# Shaping a minibinder for a bacterial DUF4376 protein

A phenylalanine sits on a helix of our target, its aromatic ring surrounded by charged side chains. The target is a bacterial DUF4376 domain-containing protein, and we approach it with a helical minibinder of 87 residues. Every structure and outcome here is a computed prediction, and none has been checked at the bench.

The target sequence: MDQYKLAASGVVRLSDGAVIPQDDGNRDWRDYQEWLSAGNIPFPAQTADEAKAAKWDAIKSERDRRTETGGYHAAGKWFHSDAKSRSQQQDNEAAGLGMVPVPWKTMDGSFVDMTPELAIKIRAARMASDRAIFEAAEAHRMEMEACVDPSGYDFSGGWPPCYGK

The starting binder: QDDLDNMSDEELIRQLRQALQELQDEVSDSGSGSDPSSRRRMSRLMRRMLRIIIIFRRRSRRNGGSAADDALFDRVLDRILALRAFD

In silico complex, binder last:
């Protein structure tokens, strides 16, 4: 007795693993069509667990994108959050009171005076931003895993602010 | 369906502090944290702590929050983020 699983452009026959293209000229596809007409139901292309895993991957990608490109807001300006910028900001923090103030380009293209005081404010904003993005992603995971239809879960909202949005 | 949803605010905080202590004990006991069984236990603890924070904050949005609870949540989140960076 045959059982089938839906695929992107046909079906997989589970008895032998045959990949059957959606082609009326194909005997196996016609056999599948007759099987359907007898009232049988194929397995879905994606199990509930697979749907949750795929959606979680998408949420993680958005989390990482926001962490790496979204910036953080301190002292009325947005500062770049990419790995190189983070390293340079940490260098400023480590220099502390010995830091010589330098012009620093912000995300809107303007320059500010990078002082030890500003470096501390940026560190606090970076930590708060990282926490908020991480928590938002995990909240989306909780809601997504509770959904009847995880593949349709909308995670576009509920994130902390980022530059330009 | 999670037993956390039925807990009072006070019990959620107690459970969070307990899970944090268990995580710290697990890190100390494993040394490097490279054992797969230890990683799975730590992962479960971190998810439990995250669930507690999220549930509590949803309730606090309706009831108001406290600075002491927020400081605890920040410490927990920072700890989890640091462990992920090492893992």
């Amino acid at each position: 007795m045959d059982q089938y699983k839906l695929a992107a452009s046909g079906v997989v026959r589970l008895s032998d693993g045959a990949v059957i293209p959606q082609d009326d000229g194909n005997r196996d596809w016609r056999d599948y069509q007759e099987w359907l007409s007898a009232g049988n139901i194929p397995f879905p292309a994606q199990t509930a667990d697979e749907a949750k895993a795929a959606k979680w991957d998408a949420i993680k990608s958005e989390r990482d994108r926001r962490t790496e490109t979204g910036g953080y807001h301190a002292a009325g300006k947005w500062f770049h959050s990419d790995a190189k910028s983070r390293s340079q900001q940490q260098d400023n923090e480590a220099a502390g009171l010995g830091m010589v103030p330098v012009p620093w380009k912000t995300m809107d293209g303007s320059f500010v005076d990078m002082t030890p005081e500003l470096a501390i404010k940026i560190r606090a904003a970076r930590m708060a931003s990282d926490r908020a993005i991480f928590e938002a992603a995990e909240a989306h995971r909780m809601e997504m895993e509770a959904c009847v239809d995880p593949s349709g879960y909308d995670f576009s909202g509920g994130w902390p602010p980022c530059y330009g949005k | 369906q999670d037993d956390l949803d039925n807990m009072s605010d006070e019990e959620l905080i107690r459970q969070l502090r307990q899970a944090l202590q268990e995580l710290q004990d697990e890190v100390s006991d494993s040394g490097s944290g490279s054992d797969p069984s230890s990683r799975r236990r730590m992962s479960r603890l971190m998810r439990r702590m995250l669930r507690i924070i999220i549930i509590f904050r949803r309730r606090s949005r309706r009831n108001g929050g406290s600075a002491a609870d927020d400081a605890l949540f920040d410490r927990v989140l920072d700890r989890i983020l640091a462990l992920r960076a090492f893992d």

That phenylalanine is the target's F134, and its helix also carries R131, E135, E138, R141, M142 and E143. The binder's second and third helices lie against this stretch. We compare each candidate with the current lead, initially the starting binder.

## 1. R47->A/I53->V/R57->Y/D74->Y

Our first candidate, R47->A/I53->V/R57->Y/D74->Y, is predicted to bind far worse. It removes the charges that pair binder R57 with target E135 and binder D74 with target R131. That may be the cost, but no reliable complex emerges, and we cannot single out one edit.

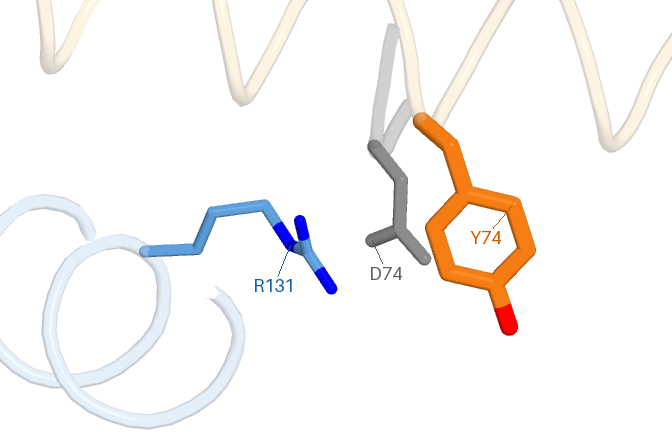
D74->Y overlaid on the earlier pose near target R131, with the old side chain gray, the new one orange and the target's residues blue. These views use one predicted model apiece and draw its polar contacts as dashes; some don't hold up in repeat predictions, and the text doesn't count them.

## 2. D78->E

D78->E alone ranks far worse. On the binder's third helix, D78 forms a salt bridge with target R131. Glutamate keeps the charge but is a carbon longer, so reach probably matters here, although the new complex is too uncertain to inspect.

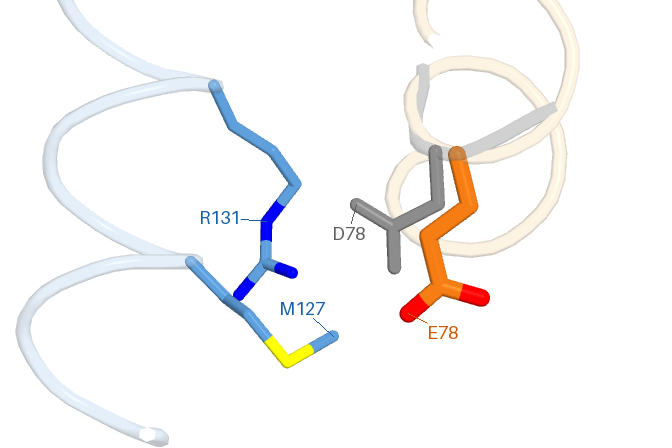
D78->E overlaid on the earlier pose, with target M127 and R131.

## 3. R57->N

With R57->N, computed binding goes down sharply. The arginine reaches from the binder's second helix to target E135, and short, neutral asparagine cannot replace that salt bridge. The binder has no dependable placement afterward, suggesting that the pair helps anchor it.

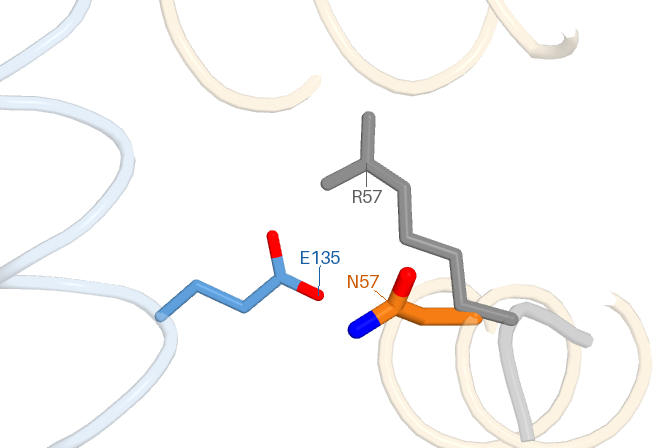
R57->N overlaid on the earlier pose, with target E135.

## 4. R51->M/R57->Y/R58->I/R84->W

The combination R51->M/R57->Y/R58->I/R84->W comes out far behind in the prediction. Four binder arginines become more hydrophobic residues, including the salt-bridge partners of target E135 and E143. We get no trustworthy pose, and losing R57 could by itself be enough.

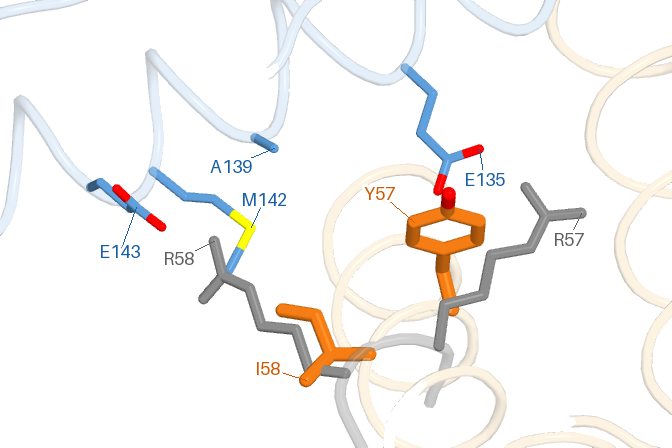
R58->I and R57->Y overlaid on the earlier pose, with target E135, A139, M142 and E143.

## 5. R47->H

R47->H is predicted to bind better and becomes the current lead. This second-helix arginine sits near target R141, positive beside positive. Histidine instead rests against target W56 and E138 and hydrogen-bonds to the glutamate. Less repulsion and a closer fit plausibly both help, even though binder I80 leaves target F134.

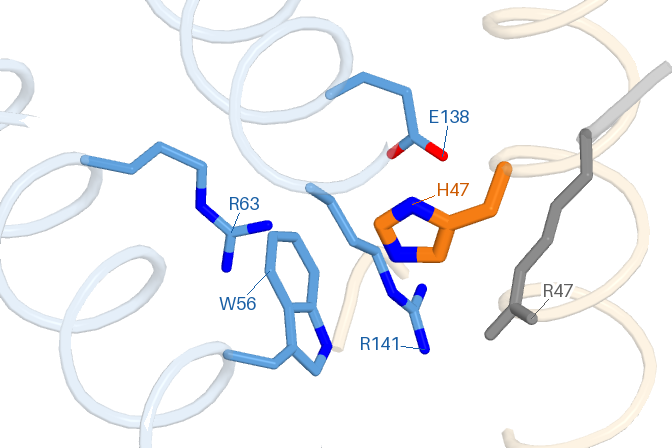
R47->H, with target W56, R63, E138 and R141.

## 6. D74->N

With H47 carried forward, D74->N is predicted to be damaging. The third-helix asparagine still touches target R131, but the salt bridge is gone. Since the two side chains are similar in size, charge is the likely explanation in this setting.

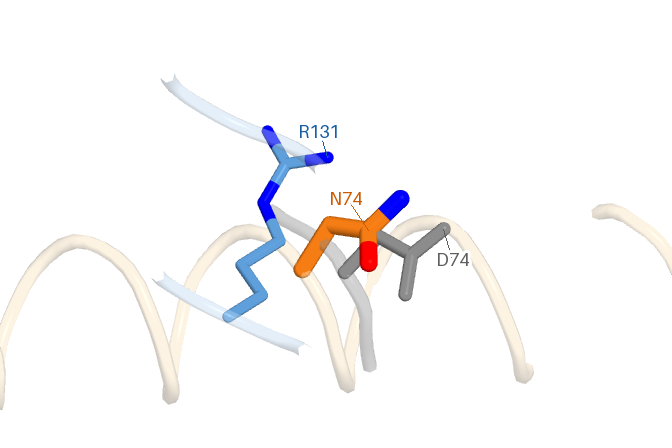
D74->N beside target R131.

## 7. R51->E

The charge reversal R51->E ranks worse. In the current lead, binder R51 forms salt bridges with target E138 and E145, despite having R141 nearby. Glutamate stays against target M142 but puts a negative charge beside E138, apparently turning attraction into repulsion.

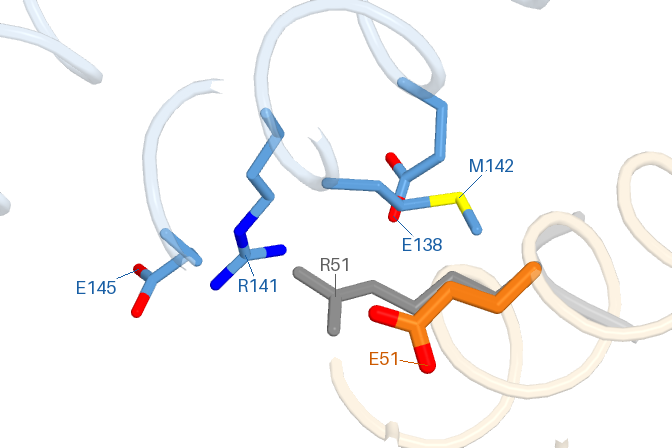
R51->E, with target E138, R141, M142 and E145.

## 8. L77->Y

For L77->Y, computed binding goes down. The binder's leucine lies against target R131 and E135; tyrosine keeps R131 and hydrogen-bonds to E135. However, binder D74 and D78 lose their packing against R131, and binder L50 leaves E135. The larger ring may be unsettling its neighbours.

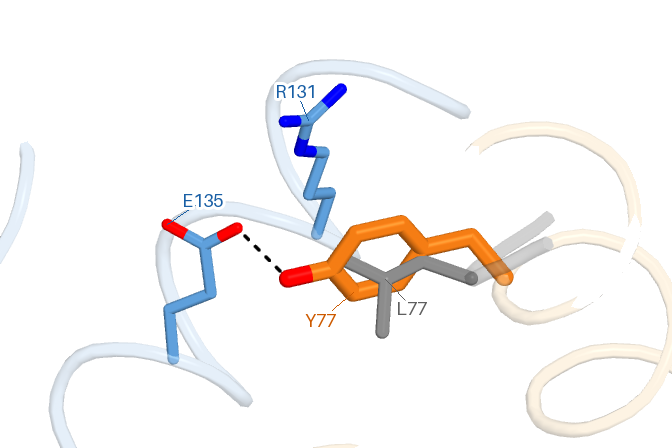
L77->Y, with target R131 and E135.

## 9. R57->F

R57->F is predicted to bind far worse, and yields no credible pose. Phenylalanine offers bulk but no charge for target E135. Together with the asparagine result, this points to a need for positive charge at binder position 57.

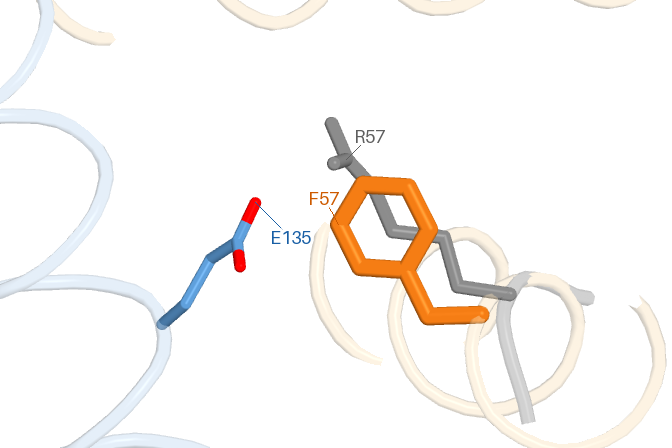
R57->F overlaid on the earlier pose, with target E135.

## 10. L50->Y/I54->F/R57->K/F86->W

Next, L50->Y/I54->F/R57->K/F86->W comes out behind in the prediction. Lysine preserves the bridge to target E135, but the binder shifts. Its residue 50 moves off target F134 toward M142, residue 54 retains only M142, and residue 86 trades F134 for target R63. Perhaps the larger rings cannot fit the original arrangement.

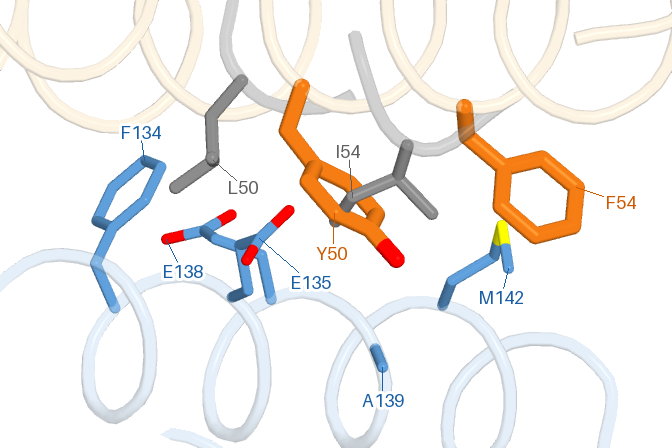
L50->Y and I54->F, with target F134, E135, E138, A139 and M142.

## 11. S32->A

S32->A is predicted to be tolerated, ranking about the same. This binder loop position makes no lasting contact with the target, with or without its hydroxyl. We keep the current lead.

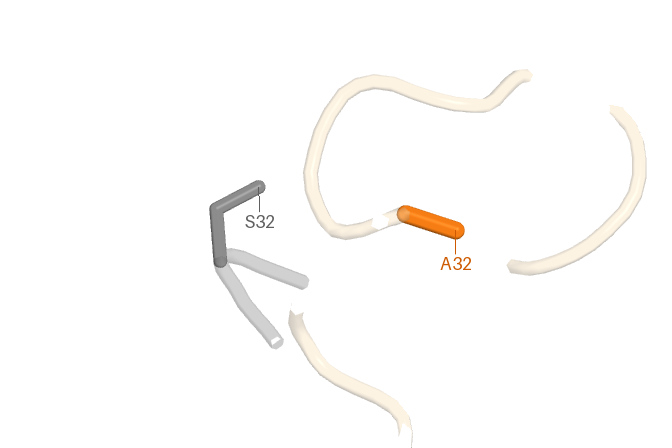
S32->A, with the old binder overlaid on the new pose and no target residue close enough to draw.

## 12. D78->E

Tried again, now alongside H47, D78->E ranks far worse. This time we can inspect the contacts: glutamate still touches target M127 but loses both packing and salt bridge with R131. Binder D74 also stops packing against that arginine. The shorter acid seems to place its charge better.

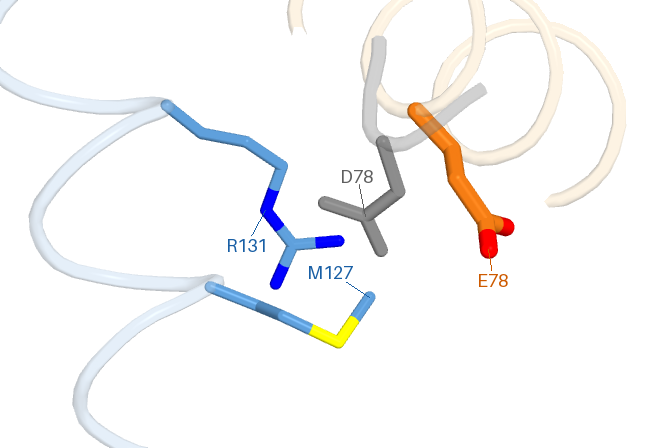
D78->E, with target M127 and R131.

## 13. H47->Q/I55->T/R84->L/D87->E

With H47->Q/I55->T/R84->L/D87->E, computed binding drops steeply. Glutamine gives up target W56 and E138, and threonine only grazes target M142. The binder's terminal acid, once lengthened, loses its salt bridge to target K60 and its backbone hydrogen bond to R63. Leucine reaches target F134, but that apparently cannot offset the combined losses.

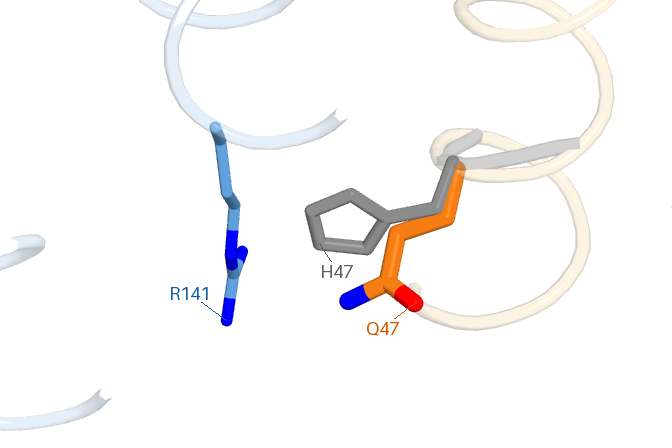
H47->Q near target R141, with the old binder overlaid on the new pose.

## 14. S37->A/H47->R/L50->A/R58->A

The candidate S37->A/H47->R/L50->A/R58->A comes out about level in the prediction, so the current lead stays. Binder R47 bridges to target E145, A50 touches only E138, and A58 loses the bridge to E143. Meanwhile, binder L77 and I80 settle against target F134. Gains and losses may cancel.

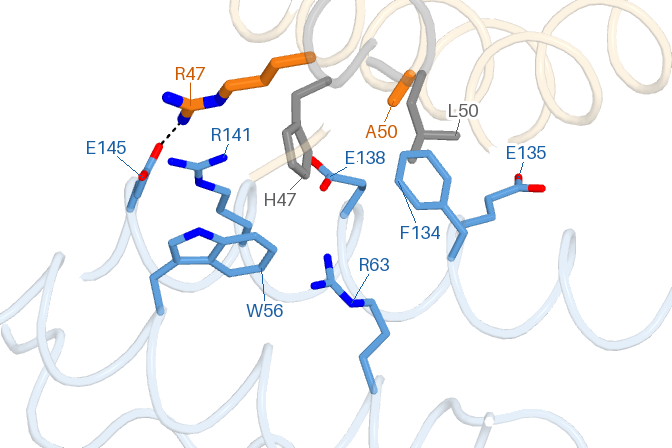
H47->R and L50->A, with target W56, R63, F134, E135, E138, R141 and E145.

## 15. H47->R/I54->V/R58->M/F86->Y

H47->R/I54->V/R58->M/F86->Y is predicted to bind worse. Arginine pairs with target E138 and E145, though it again neighbours R141. Each other edit loses a target partner: valine E135, methionine E143 and tyrosine F134. We cannot tell which loss matters most.

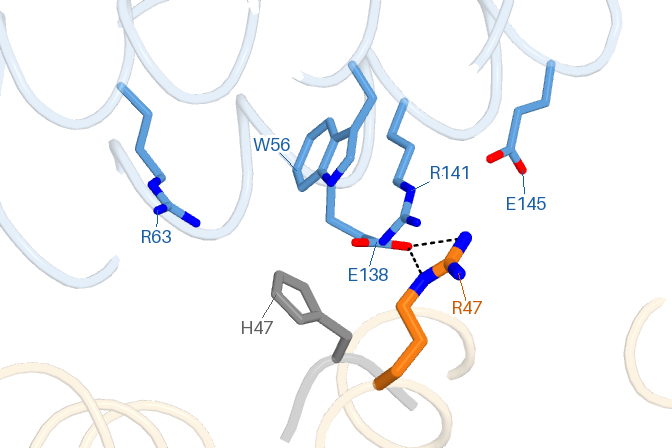
H47->R, with target W56, R63, E138, R141 and E145.

## 16. H47->R/L50->A/D74->N/L77->Y

H47->R/L50->A/D74->N/L77->Y is predicted to bind better, and all four edits enter the current lead. Binder Y77 lies against target R131, F134 and E135, hydrogen-bonding to the last. Binder R47 bridges to target E145, I80 regains F134, and N74 touches R131 without a salt bridge.

Recall that D74->N and L77->Y each rank worse alone. Shrinking binder residue 50 withdraws it from target F134 and E135, possibly making room for tyrosine, but no candidate isolates that pairing.

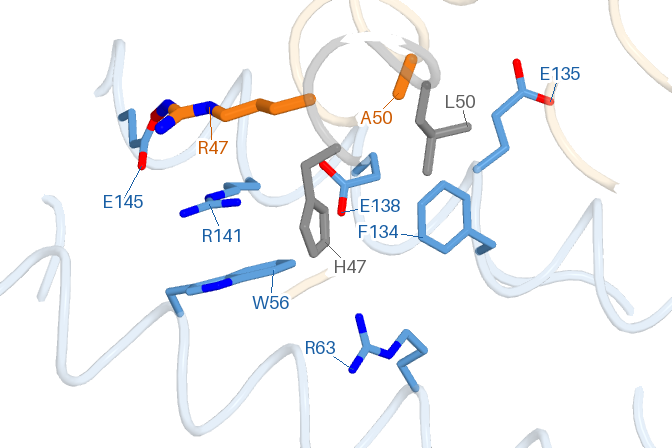
H47->R and L50->A, with target W56, R63, F134, E135, E138, R141 and E145.

## 17. D29->S/R58->A/Y77->L/F86->Y

D29->S/R58->A/Y77->L/F86->Y ranks worse. Leucine lacks the hydrogen bond to target E135, alanine drops the bridge to E143, and binder residue 86 leaves target R63 and F134. Binder position 29 has no steady contact either way, making the other three edits the likelier causes.

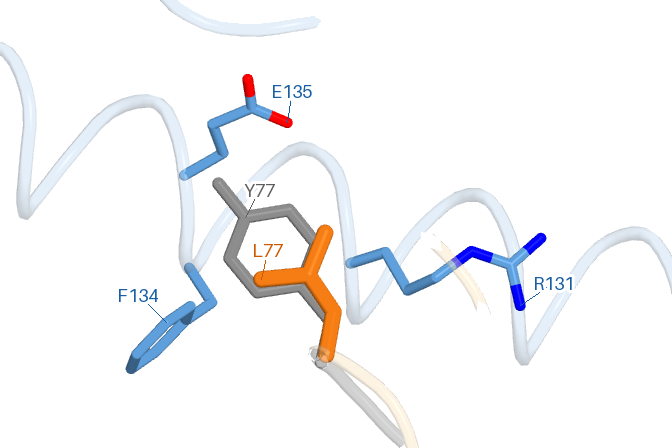
Y77->L, with target R131, F134 and E135.

## 18. S37->E

S37->E leaves computed binding essentially unchanged and is not carried forward. Neither side chain at this spot on the binder's second helix holds a target contact, so the added charge presumably has little to act on.

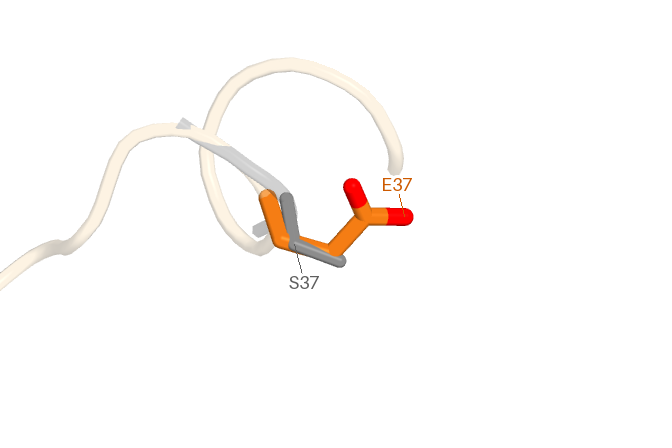
S37->E, with no target residue close enough to draw.

## What this target wants

The best design overall is candidate 16, which ranks far better than the start and has a confidently predicted interface. With arginine restored at 47, its net edits are L50->A/D74->N/L77->Y.

Its sequence: QDDLDNMSDEELIRQLRQALQELQDEVSDSGSGSDPSSRRRMSRLMRRMARIIIIFRRRSRRNGGSAADDALFNRVYDRILALRAFD

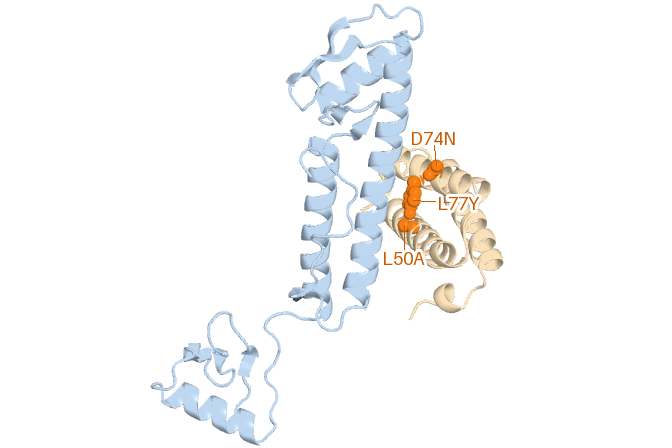
The final complex, with the target pale blue, the binder pale orange and side chains that differ from the start as orange spheres.

The predictions most clearly favor two charged anchors on the binder: arginine at 57 for target E135, and aspartate at 78 for target R131. They also favor hydrophobic cover, with binder Y77, I80, L81 and F86 around target F134, and binder I54 against target A139 and M142. Tyrosine at 77 is favored only in company, here with A50, R47 and N74.

At the edges, binder R47, R58 and D87 pair with target E145, E143 and K60 respectively, though their separate contributions are less certain. The predictions argue against neutral residues at 57, a longer acid at 78, a negative charge at 51 and, more tentatively, large rings at both 50 and 54.